The starting design was a 68-residue minibinder that laid its second helix against a largely helical surface of a phage tail assembly protein from Bacillota. All structures and outcomes here were computed rather than measured, and real binding may differ.

Target sequence: MAYEQKKDTINGVDYTFQKVPPREWVKIRQRCKDKNGQALEEKLYDEILSHIVVTPKITMDDFEEVEDMEAVMEAAITFQCRRAETV

Starting design: SLEEILEAQIDEVEEEQEALRQKNAEALAKAGGKRTEKEIKREHMAPIRPLLFKQIDLTAALEEVLSQ

Early in that helix, the binder's K38, K41, R42, H44, M45 and R49 faced an acidic stretch of the target: E65, E67, E70 and E74. Farther along, the binder's L52, F53 and I56 met more hydrophobic ground, including the target's W25, L44, Y45 and I77. From the first helix, R21 reached across to target E74 and T78. All changes below were made to the binder.

With L52→V/L62→R/L66→V applied, predicted binding was greatly reduced relative to the start. L52 had rested against target E74 and I77, while L62 only grazed target R83 and L66 had no regular partner. Valine is shorter and less suited to a helix, so it may have loosened that fit, but the candidate could not be placed reliably on the target.

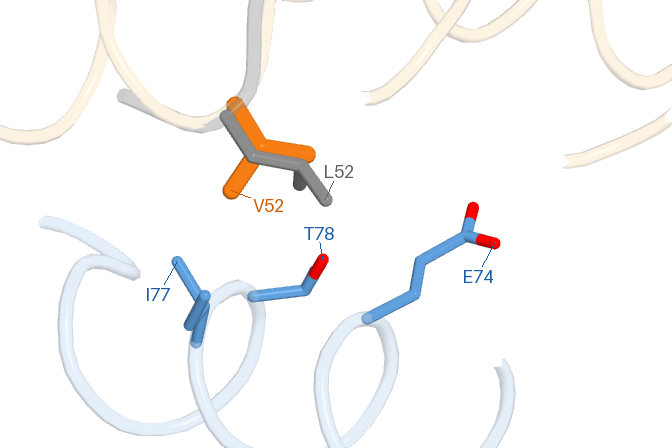
L52→V is overlaid on the earlier pose, with the old side chain gray, the new one orange and target E74, I77 and T78 blue. Throughout, dashed lines are the polar contacts of just the one model drawn; the text goes by what most predictions agree on, which may be fewer bonds.

When E3→D/R21→M/L52→M was introduced, the computed verdict was severe impairment. No dependable arrangement emerged. E3 had been away from the interface and methionine kept position 52 hydrophobic, though more flexible. At 21, methionine could supply neither arginine's salt bridge to target E74 nor its hydrogen bond to T78, a plausible cost.

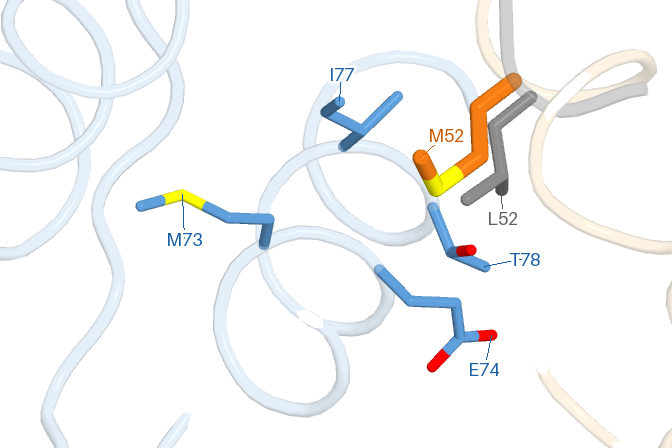
L52→M is shown with target M73, E74, I77 and T78.

The K41→L/R49→Q/F53→W candidate was predicted to bind far less tightly than the start. Its placement was uncertain. It removed positive charges near target E67 and E70, along with the group that hydrogen-bonded to target N11. Tryptophan may also have been too bulky where F53 had nestled against target E41, L44 and Y45.

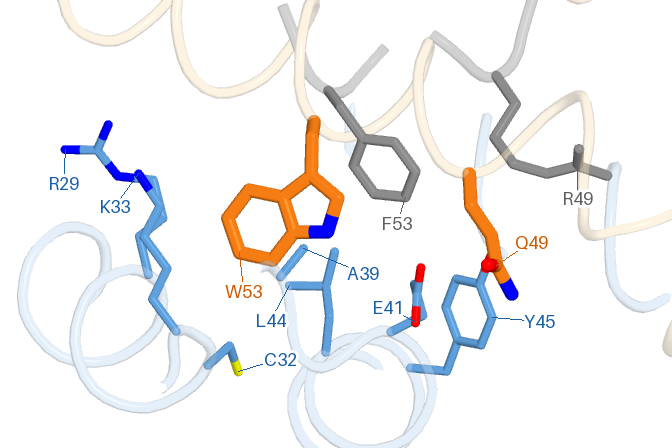
F53→W and R49→Q are shown with target residues including A39, E41, L44 and Y45.

With R21→S/H44→T/D57→W, expected binding fell sharply. R21 and H44 had both held target E74, and D57 had paired with target K33. Serine and threonine probably lacked the reach, and tryptophan cannot form a salt bridge, although the modelled complex was too uncertain to show what replaced those contacts.

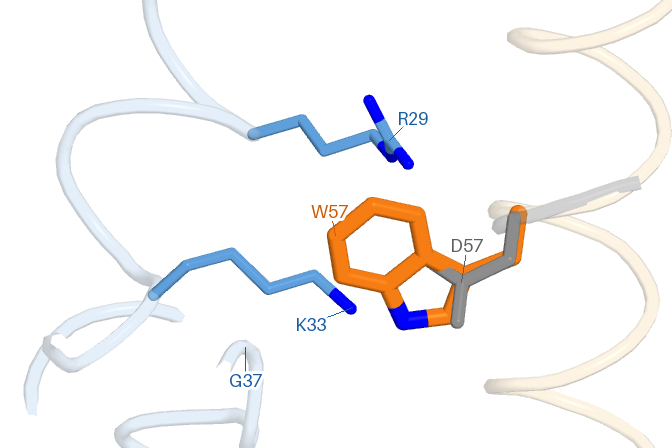
D57→W is overlaid on the earlier pose beside target R29, K33 and G37.

For R42→N/L52→Y/L62→E, the prediction was a large impairment. The binder found no convincing position. Neutral asparagine gave up the salt bridge to target E67, and tyrosine put a large ring where leucine had fitted against target E74 and I77. Either might have mattered more than the change at peripheral L62.

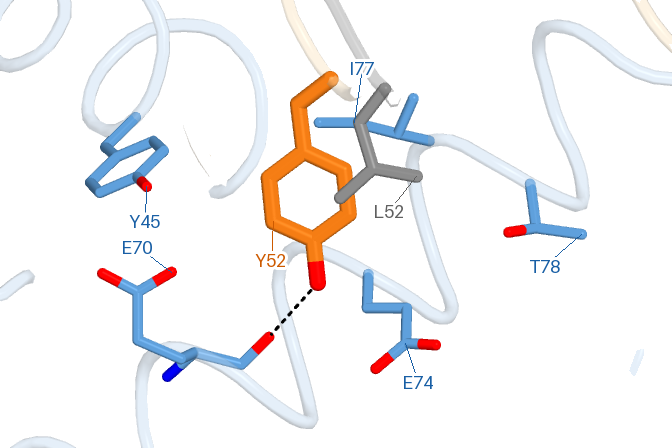
L52→Y is shown with target Y45, E70, E74, I77 and T78.

The K38→M/K41→E/L52→A candidate was expected to bind much more weakly than the start. With no trustworthy structure, the reasons could only be inferred: methionine forfeited K38's salt bridge to target E65, glutamate brought a like charge toward target E67, and alanine left little to cover target I77.

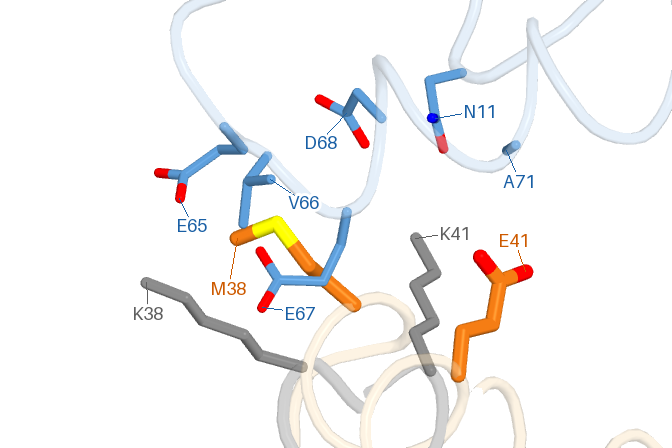
K41→E and K38→M are overlaid on the earlier pose near target N11, E65, E67 and D68.

With E7→L/K41→Y/L52→Q in place, modelled binding was greatly reduced. Its geometry was again unresolved. E7 had merely brushed target R83, so suspicion fell on the charge removed beside target E67 and on the polar amide introduced beside the target's hydrophobic I77.

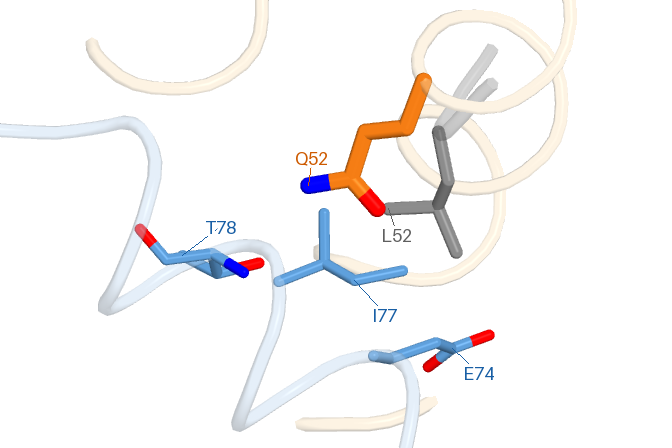
L52→Q is shown with target E74, I77 and T78.

When A8→K/H44→Y/D57→E was introduced, the predicted verdict was impairment, leaving the start as the best design so far. Position 8 stayed clear of the target, and Y44 kept the hydrogen bond to target E74 while also leaning on it. However, E57 did not retain the salt bridge to target K33, and the binder's R21 lost its hydrogen bond to target T78. These losses may have outweighed the ring's added contact.

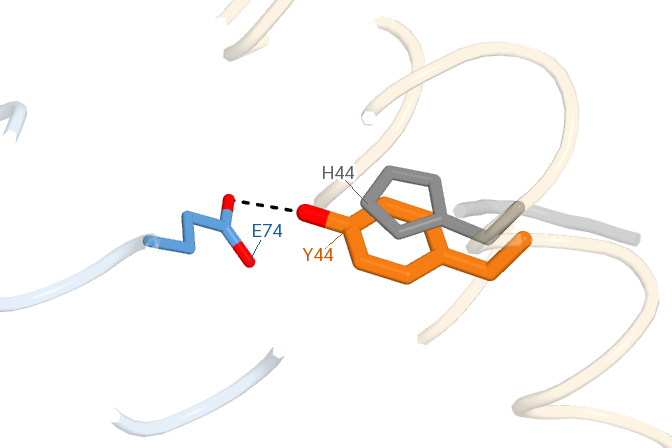
H44→Y is shown with target E74.

The E15→A/I48→M/D57→E candidate was predicted to bind more tightly than the start, and all three changes were carried forward. Position 15 lay outside the interface. Where I48 had only skimmed target E74, the longer methionine settled against it, and the binder's F53 gained contact with target A39. This time E57 kept the salt bridge to target K33. Closer packing may explain the gain, which came even though R21 again let go of target T78. Since D57→E had now appeared in both a loss and a gain, its own effect was unclear.

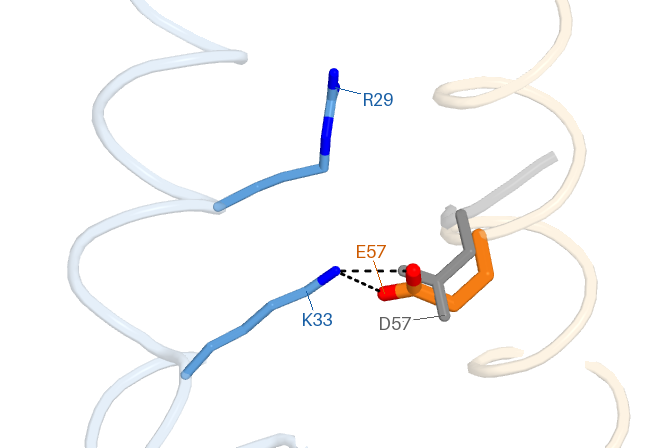
D57→E is shown with target R29 and K33.

With R42→N/F53→I/I56→K applied to this new best design, predicted binding dropped steeply. No reliable complex was obtained. I56 had sat among target W25, R29, I77 and C81, where lysine would probably bury a positive charge beside another. Losing the salt bridge to target E67 and the ring against target A39, E41 and L44 could have added to the damage.

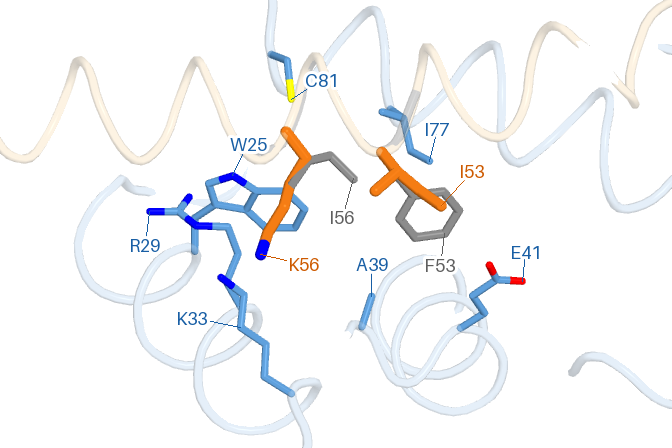
I56→K and F53→I are overlaid on the earlier pose near target W25, R29, A39, E41 and I77.

For Q55→A/A60→Q/L62→A, the computed result was severe impairment. Q55 had lain against target C81, A60 against R29, and L62 at the rim near R83. Shrinking position 55 may have removed useful surface while enlarging 60 crowded a close approach, but the binder's position was too doubtful to tell.

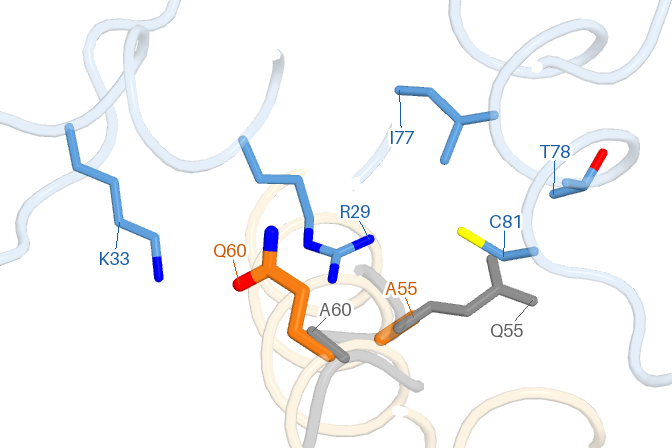
A60→Q and Q55→A are overlaid on the earlier pose near target R29, K33, T78 and C81.

The K41→Y/I56→L/A60→G candidate was modelled as binding far less tightly than the best design so far. Y41 left target N11 and E67 to lie against E70 and A71, hydrogen-bonding to the E70 backbone. L56 kept its hydrophobic neighbours but met target R29 through a backbone hydrogen bond, while G60 hardly reached that arginine. Elsewhere, the binder's K38 shifted from target E67 toward E65 and D68, and its R21 regained target T78, but H44 and M45 lost their holds on target E74 and E70. The new contacts apparently did not repay the old, and glycine may also have weakened the helix.

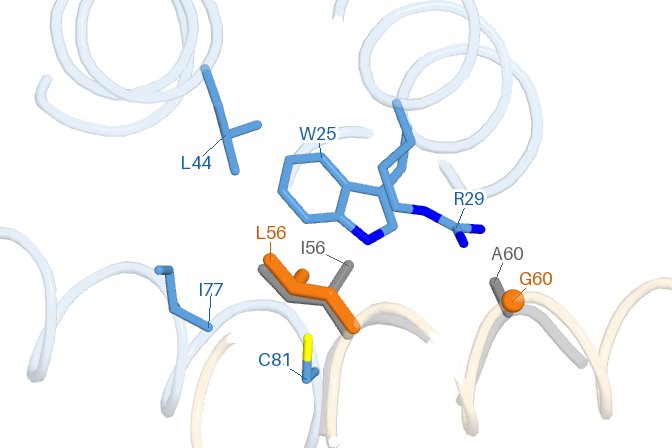
I56→L and A60→G are shown with target W25, R29, L44, I77 and C81.

With E16→K/E39→Q/H44→R, expected binding was reduced. Positions 16 and 39 made no lasting contact before or after. R44 replaced the hydrogen bond to target E74 with a salt bridge, while the binder's M45 gained target V66 and its R49 paired with target E41. These contacts looked favorable and did not explain the result.

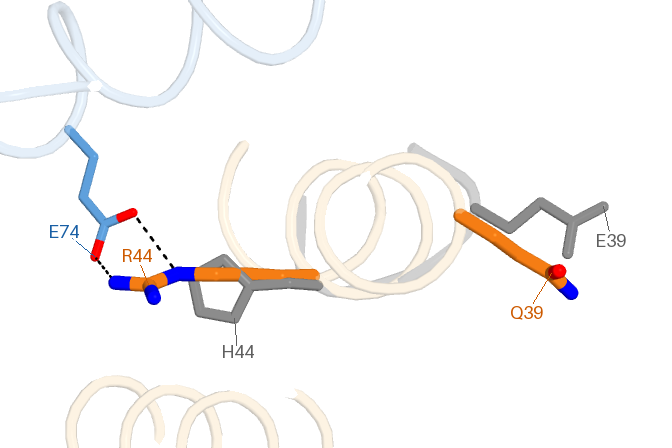
H44→R and E39→Q are shown with target E74.

When N24→K/P47→H/Q55→Y was introduced, the predicted verdict was improvement, and this became the best design so far. Neither 24 nor 47 engaged the target, but removing a proline from the second helix may have steadied it. Y55 stayed against target C81, offering a broader surface than glutamine, and the binder's R21 recovered its hydrogen bond to target T78. The credit could not be assigned to any one change.

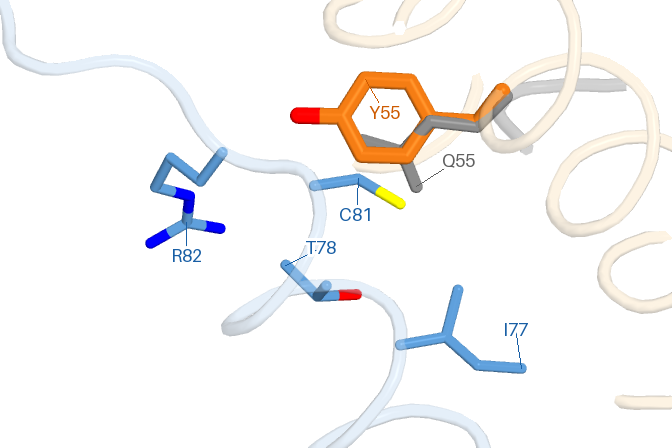
Q55→Y is shown with target I77, T78, C81 and R82.

The R49→M/F53→I/A60→R candidate was predicted to bind much less tightly than that design. M49 exchanged the salt bridge to target E70 for contact with Y45. I53 no longer held target A39, E41 or L44, suggesting that it lacked the ring's reach. R60 touched target V26 but brought its charge close to target R29, a likely repulsion.

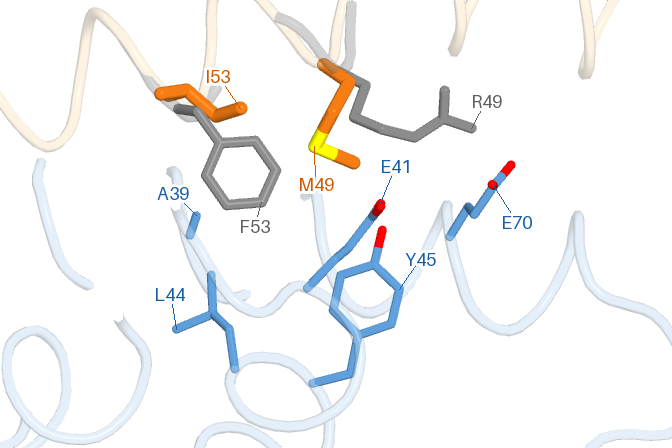
F53→I and R49→M are shown with target A39, E41, L44, Y45 and E70.

With R21→M/K41→Y/Y55→L applied, computed binding was greatly reduced. L55 still covered target C81, but M21 only grazed target E74 and Y41 had no stable partner. The binder's Q17 took over hydrogen bonding to target T78, and its I56 and E57 added contacts with target L44 and R29, seemingly too little to replace the lost arginine and lysine.

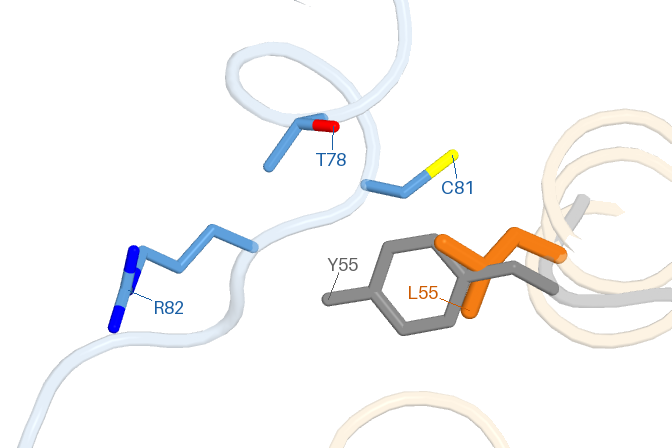
Y55→L is shown with target T78, C81 and R82.

The best design overall carried E15→A/I48→M/D57→E together with N24→K/P47→H/Q55→Y. It was predicted to bind far better than the start, with a confidently modelled interface.

Final design: SLEEILEAQIDEVEAEQEALRQKKAEALAKAGGKRTEKEIKREHMAHMRPLLFKYIELTAALEEVLSQ

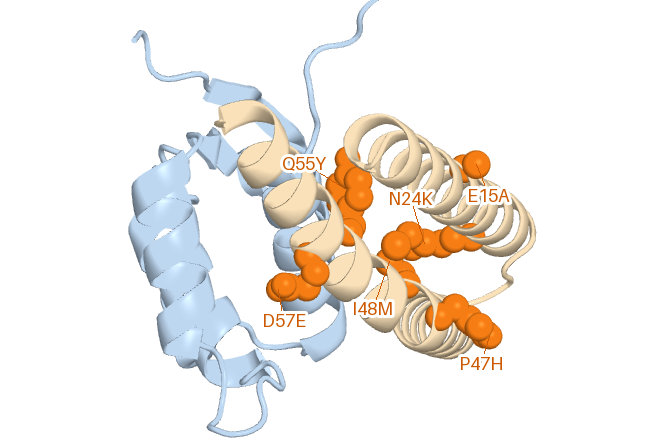
The final complex is shown with the target pale blue, the binder pale orange and the side chains that differ from the start as orange spheres.

Against the target's acidic stretch, the predictions favored long, positive binder side chains: K38 for target E65, K41 and R42 for E67, R49 for E70, and R21 for E74. Every candidate that removed one fared far worse, although no change was ever tested alone. More charge was not automatically better, since designs with histidine at binder position 44 outperformed the matching candidates carrying arginine, tyrosine or threonine.

For close packing, they favored the binder's L52 against target E74 and I77, its F53 ring against A39, E41 and L44, and its branched I56 among W25, R29, I77 and C81. Small A60 suited the approach to target R29. The improved design also placed M48 against target E74, Y55 against C81 and acidic E57 beside both R29 and K33, on a helix free of proline. On this evidence, the things to avoid were neutralizing or reversing the positive charges, reshaping positions 52, 53, 56 and 60, and bringing positive side chains toward target R29.